# Mutating a minibinder against a DUF6966 protein

The target was a DUF6966 domain-containing protein from Enterobacterales, possibly a single domain of it. Its binding site was a largely helical surface mixing charged and hydrophobic side chains. All structures and outcomes here were predicted computationally, and none was measured.

Target sequence: MMWKIEKILEEISILLEQNLASDWAHHIDKLRYRMNIKPDEAIVDIKGLFGGMGSLNDLVLSRNGVPLKDENNKLNELRKELYVSIRHIIK

Starting minibinder, 65 residues: MTIREKLMEELRRRAAAGSIDDAIKIVMKKLYDHYDAGELTKRELDEIADELVYEYRALKRAAAQ

Predicted complex (target, then binder):
């Protein structure tokens, strides 16, 4: 379960890096390595990714002001997988 | 040398000698060990972690070129 979350975070980080969201990718990488060392603390931080305005849940990948359809679809899939995985740890 | 400088040097050395992914894992564990030992404040921990991840990502980009 925990390694699955780290893998999902890795895929998110790669997608973000490739699509002009390197600051977010940096934040995700910090969470990946915190998962390996302090998993209970990392879970709290990962839950924060699904918050309101300014969270990862609010992020839209764009180039020159144009949303990237396939990339945002992939990001949505990965966010859903992450949410499901986190929810299993909680319940 | 400071804990920050020692860990940054070690990251670069290990990344050059082997796996960048292994290097960051080792160095991040050492960082948290220093914090758990009371040798760093939470602010210092967070700042050094940011610097290490930033360097790790730069090393990964360079290796992909």
């Amino acid at each position: 379960m925990m390694w699955k979350i780290e893998k999902i975070l890795e895929e998110i980080s790669i997608l973000l890096e490739q699509n002009l969201a390197s600051d977010w990718a940096h934040h995700i990488d910090k969470l990946r390595y915190r998962m390996n060392i302090k998993p209970d603390e990392a879970i709290v931080d990962i839950k924060g990714l699904f918050g309101g305005m300014g969270s990862l849940n609010d992020l839209v990948l764009s180039r020159n002001g144009v949303p990237l359809k396939d990339e945002n679809n992939k990001l949505n899939e990965l966010r859903k997988e992450l949410y499901v995985s986190i929810r299993h740890i909680i319940k | 040398m400071t804990i920050r400088e020692k860990l940054m040097e070690e990251l670069r050395r290990r990344a050059a000698a082997g796996s960048i992914d292994d290097a960051i894992k080792i160095v991040m564990k050492k960082l948290y060990d220093h914090y758990d030992a009371g040798e760093l404040t939470k602010r210092e921990l967070d700042e050094i972690a940011d610097e290490l991840v930033y360097e790790y990502r730069a090393l990964k980009r360079a290796a992909a070129q």

The binder's second helix lay against target Tyr33, Arg34, Ile37 and Lys38, while its third met target Glu17, His26, Asp29 and Lys30. Each candidate was made from, and compared with, the parent: the best design up to that point. All mutations were in the binder.

## Candidate 1

Mutating valine 53 to phenylalanine and tyrosine 54 to arginine gave a much poorer predicted binder. In the third helix, Val53 had rested against target His26 and Lys30, while Tyr54 grazed that histidine. The candidate could not be placed reliably, leaving the cause unclear.

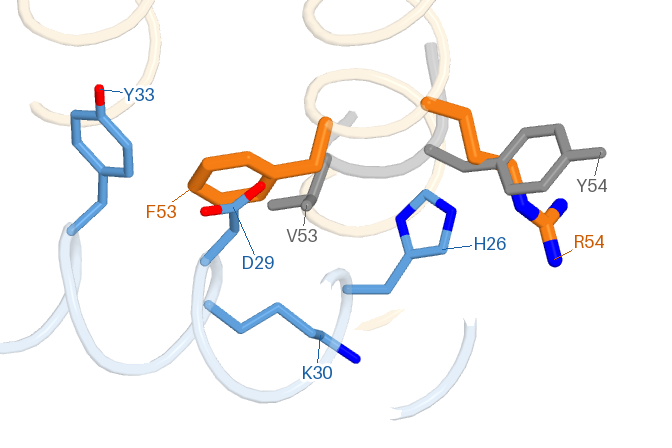
Valine 53 to phenylalanine and tyrosine 54 to arginine, with old side chains gray, new ones orange, and target residues, including His26 and Lys30, blue. Only one of the repeated predictions is pictured each time, with dashes for its possible hydrogen bonds; the description keeps to bonds found in a majority of the models.

## Candidate 2

With aspartate 22 to glutamate, valine 53 to phenylalanine and tyrosine 54 to arginine, the modelled interface deteriorated sharply. Binder Asp22 had no lasting target contact, and lengthening it did not restore a credible complex.

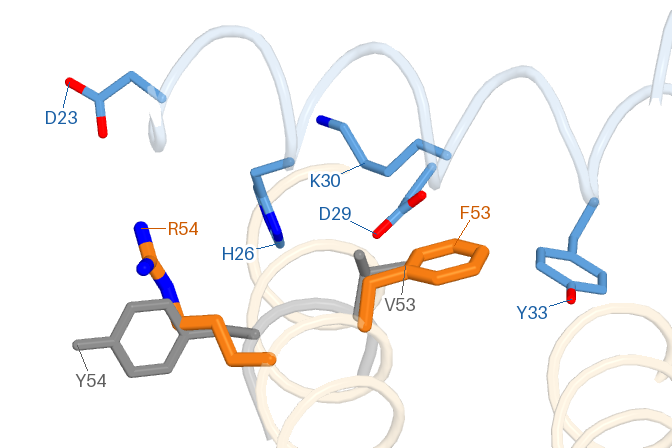
Valine 53 to phenylalanine and tyrosine 54 to arginine, near target Asp23, His26 and Lys30.

## Candidate 3

Methionine 28 to tyrosine plus valine 53 to phenylalanine made a far poorer predicted binder. Met28, in the second helix, had touched target Tyr33. Two added rings may have fitted badly in this parent, but no dependable structure showed why.

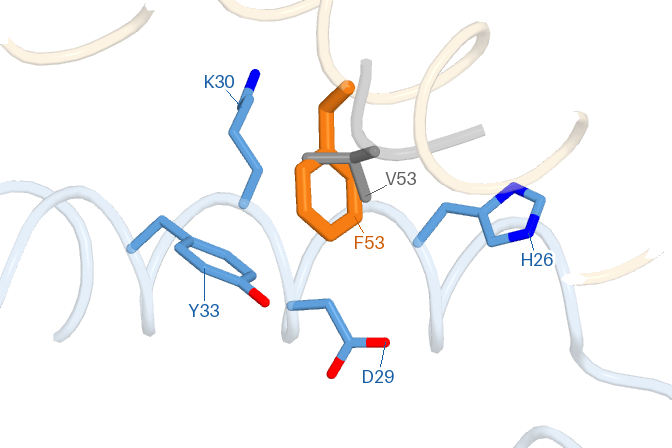
Valine 53 to phenylalanine, beside target His26, Asp29, Lys30 and Tyr33.

## Candidate 4

After lysine 25 to alanine, tyrosine 56 to glutamine and arginine 57 to lysine, the modelled interface deteriorated. Binder Lys25 and Tyr56 had contacted target Tyr33, and Arg57 had formed salt bridges with target Glu17 and Asp29. Smaller replacements perhaps fell short of these partners, though their placement was uncertain.

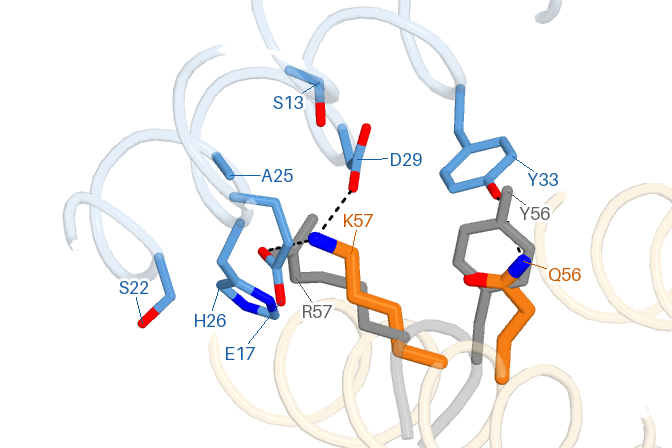
Arginine 57 to lysine and tyrosine 56 to glutamine, near target Glu17, Asp29 and Tyr33.

## Candidate 5

Lysine 25 to leucine with tyrosine 54 to valine yielded a poorer predicted binder. The originals had reached target Tyr33 and, faintly, His26. Shorter, branched side chains may have suited these positions less, but the new complex was too uncertain to interpret.

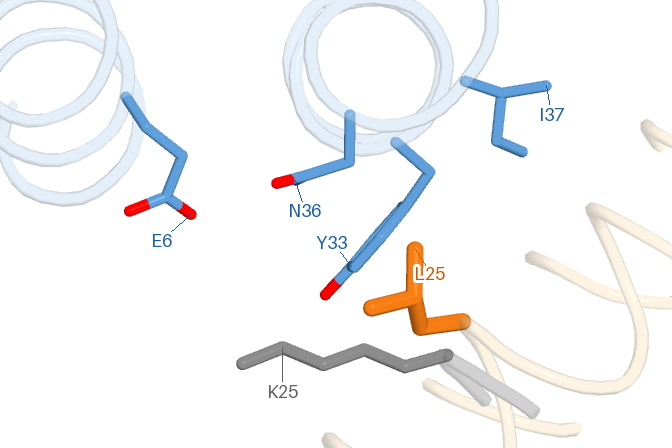
Lysine 25 to leucine, beside target Tyr33, Asn36 and Ile37.

## Candidate 6

Methionine 28 to tyrosine, alanine 37 to arginine and alanine 49 to valine came together, and the modelled interface improved. Where methionine had touched only target Tyr33, binder Tyr28 also reached target Arg34 and Ile37 and hydrogen-bonded to the backbone of target Lys30. Tyrosine offers both a broad packing face and a hydroxyl, which plausibly suited this partly polar patch.

Binder Val49 gained packing against target Lys30 as binder Asp50 lost it, while Arg37 found no lasting partner. No mutation could be credited alone, and all three passed into the new parent.

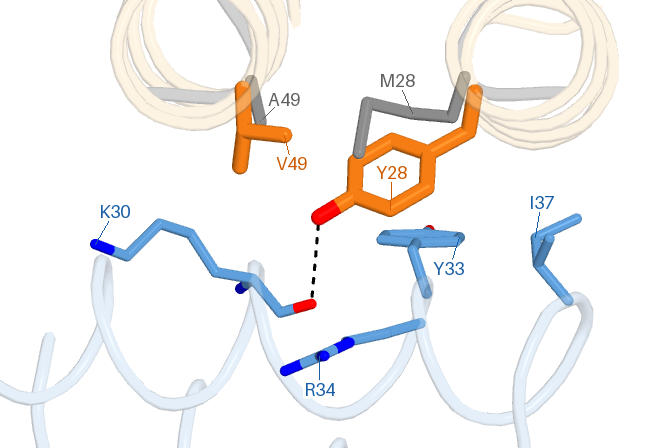
Methionine 28 to tyrosine and alanine 49 to valine, with target Lys30, Tyr33, Arg34 and Ile37.

## Candidate 7

Serine 19 to aspartate with valine 53 to phenylalanine produced a much better predicted binder, which became the parent. Loop position 19 made no consistent target contact before or after. Valine had met target His26 and Lys30, whereas Phe53 spanned target Asp29, Lys30 and Tyr33, and binder Tyr54 now settled against target His26.

The ring probably covered the target's tyrosine and the lysine's hydrocarbon stem more fully. Yet Tyr28 and Phe53 had fared badly together in candidate 3, so their value apparently depended on Val49, Arg37 or Asp19, of which only Val49 touched the target.

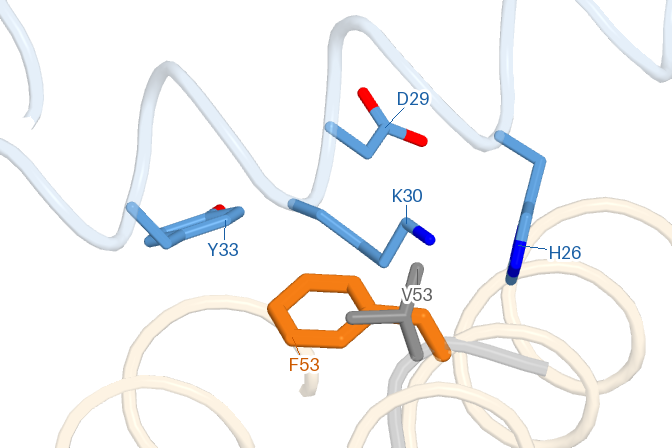
Valine 53 to phenylalanine, among target His26, Asp29, Lys30 and Tyr33.

## Candidate 8

On mutating aspartate 36 to tyrosine and arginine 57 to methionine, the modelled interface deteriorated greatly. Binder Asp36 had paired with target Lys38, and Arg57 with target Glu17 and Asp29. Neutral replacements cannot form salt bridges, which may explain why no convincing complex emerged.

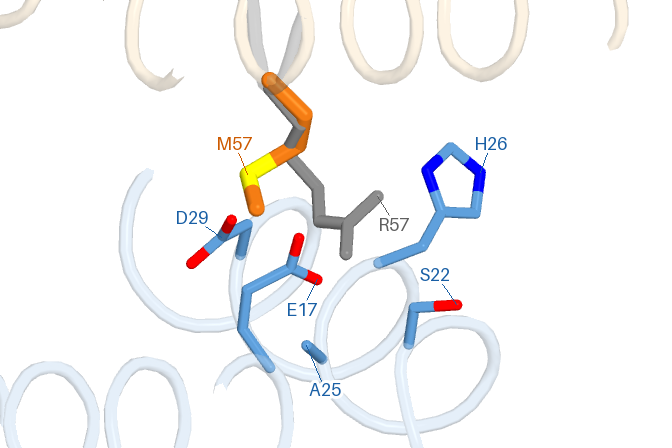
Arginine 57 to methionine, overlaid on the parent's pose near target Glu17, His26 and Asp29.

## Candidate 9

Tyrosine 32 to isoleucine and tyrosine 56 to leucine left a much poorer predicted binder. Ile32 kept contact with target Ile37 but lost target Arg34 and Lys38. Leu56 still touched target Tyr33, without the former hydrogen bonds to target Arg32 and Tyr33. Binder Tyr28 also lost its hydrogen bond. Hydrophobicity alone seemed no substitute for tyrosine's reach and hydroxyl.

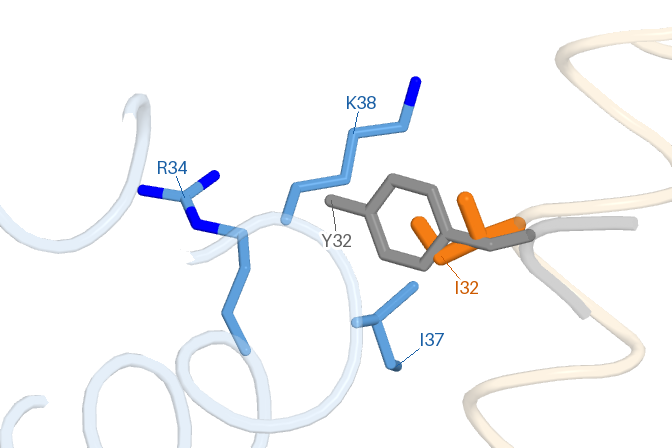
Tyrosine 32 to isoleucine, beside target Arg34, Ile37 and Lys38.

## Candidate 10

This candidate combined aspartate 50 to tyrosine, phenylalanine 53 to glutamine and arginine 57 to tryptophan, and its modelled interface deteriorated severely. Binder Asp50 had hydrogen-bonded to target His26 and paired with target Lys30. Removing its charge, Arg57's charge and the Phe53 ring probably stripped the third helix of its anchors, although the new contacts could not be established.

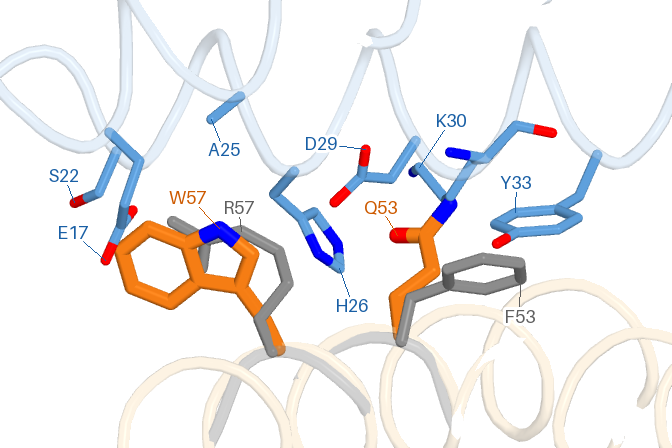
Arginine 57 to tryptophan and phenylalanine 53 to glutamine, overlaid on the parent's pose near target Glu17, Asp29 and Tyr33.

## Candidate 11

Lysine 25 to proline, phenylalanine 53 to valine and tyrosine 54 to arginine resulted in a far poorer predicted binder. No trustworthy arrangement was found. Proline may have distorted the second helix beside target Tyr33, while valine lacked the ring that had reached that same residue.

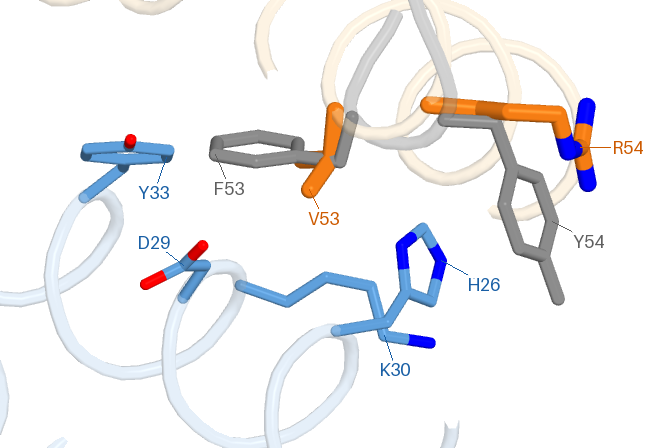
Phenylalanine 53 to valine and tyrosine 54 to arginine, near target His26, Lys30 and Tyr33.

## Candidate 12

With lysine 25 to methionine and arginine 61 to methionine, the modelled interface deteriorated markedly. Met25 kept target Tyr33 and added target Asn36 and Ile37, though binder Lys29 lost touch with that isoleucine. Met61 merely brushed target Glu17, where arginine had formed a salt bridge. These losses seemingly outweighed the extra packing.

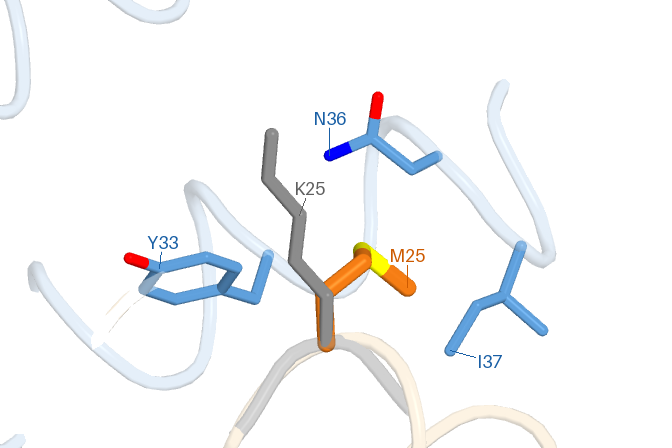
Lysine 25 to methionine, with target Tyr33, Asn36 and Ile37.

## Candidate 13

The candidate carrying tyrosine 54 to glutamine and arginine 57 to tyrosine was a much poorer predicted binder. Gln54 let go of target His26. Tyr57 hydrogen-bonded to target Asp29, but both of arginine's salt bridges vanished. Binder Asp50, Tyr56 and Arg61 also lost polar contacts, suggesting a disturbance along the third helix.

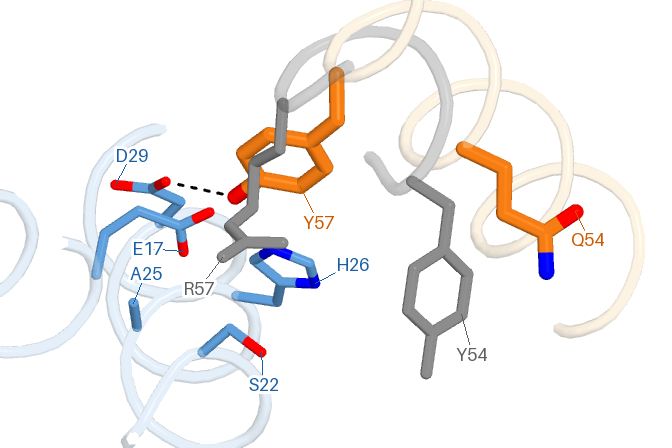
Arginine 57 to tyrosine and tyrosine 54 to glutamine, near target Glu17, His26 and Asp29.

## Candidate 14

Following aspartate 21 to serine and tyrosine 28 to isoleucine, the modelled interface deteriorated steeply. Binder Asp21 had hydrogen-bonded to target Tyr33 while sitting near the like-charged target Glu10. Any relief of repulsion apparently failed to offset the loss of that carboxylate and the Tyr28 ring, though the resulting geometry was unreliable.

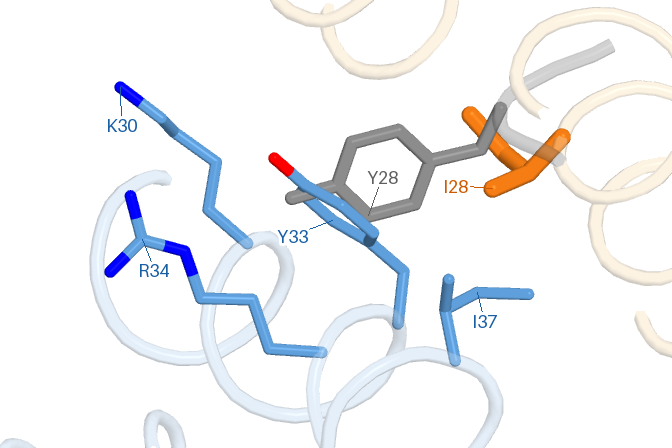
Tyrosine 28 to isoleucine, among target Lys30, Tyr33, Arg34 and Ile37.

## Candidate 15

Tyrosine 54 to arginine with alanine 58 to glutamate left the modelled interface about as good as before, and the parent was retained. Arg54 only skimmed target His26, and position 58 stayed out of steady contact. The packing of Tyr54 against that histidine therefore looked dispensable, at least alongside Glu58.

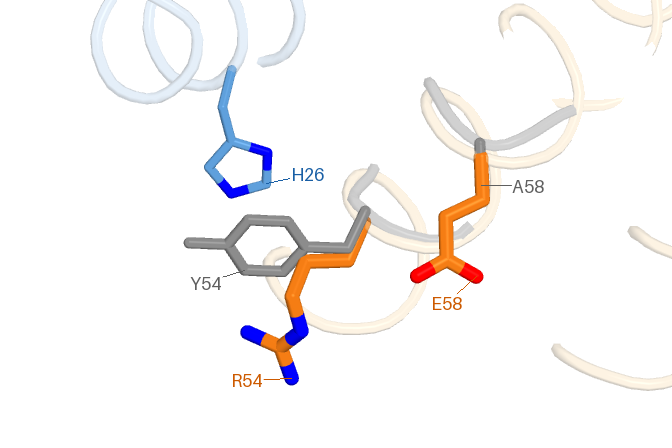
Tyrosine 54 to arginine and alanine 58 to glutamate, with target His26.

## Candidate 16

Mutating aspartate 50 to glutamine and tyrosine 54 to asparagine gave a far poorer predicted binder. Its position on the target was unresolved. Since position 54 had just tolerated a change, losing the Asp50 salt bridge to target Lys30 seemed the likelier cause, although asparagine, a weak helix former, could have contributed.

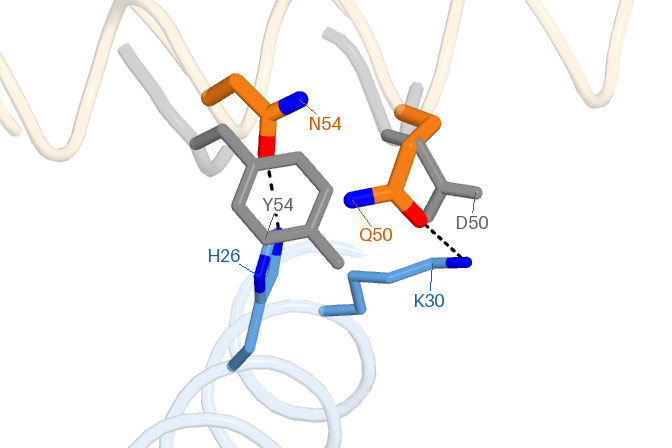
Aspartate 50 to glutamine and tyrosine 54 to asparagine, beside target His26 and Lys30.

## Candidate 17

With phenylalanine 53 to threonine and tyrosine 54 to histidine, the modelled interface deteriorated heavily. Thr53 touched only target His26 and Lys30, as valine once had, and His54 scarcely reached that histidine. Binder Tyr28 and Lys29 also lost contacts, suggesting that Phe53 had helped seat the second helix.

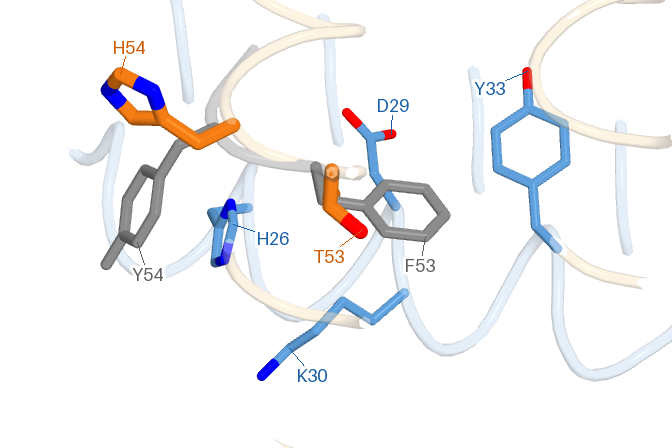
Phenylalanine 53 to threonine and tyrosine 54 to histidine, near target His26, Lys30 and Tyr33.

## What the predictions favored

Candidate 7 was the best design, a much better predicted binder than the start, with a confidently modelled interface. It carried serine 19 to aspartate, methionine 28 to tyrosine, alanine 37 to arginine, alanine 49 to valine and valine 53 to phenylalanine.

Final sequence: MTIREKLMEELRRRAAAGDIDDAIKIVYKKLYDHYDRGELTKRELDEIVDELFYEYRALKRAAAQ

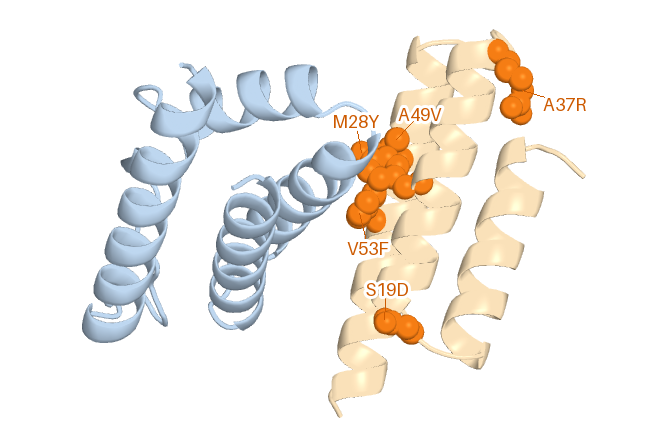
The final complex, with the target pale blue, the binder pale orange, and side chains differing from the start as orange spheres.

Because mutations came in groups, each position's role remained an inference. The predictions favored aromatic cover over the target's stretch from Asp29 to Lys38: tyrosines at binder positions 28, 32 and 56, and phenylalanine at 53 with valine nearby at 49. Around this core they favored complementary charges, with binder Asp36 facing target Lys38, Asp50 facing target Lys30, Arg57 bridging target Glu17 and Asp29, and Arg61 meeting target Glu17.

Binder positions 54 and 58 appeared to allow some freedom. The changes to avoid were neutralizing the salt bridges, replacing the core rings with smaller side chains and, probably, putting proline in a contacting helix.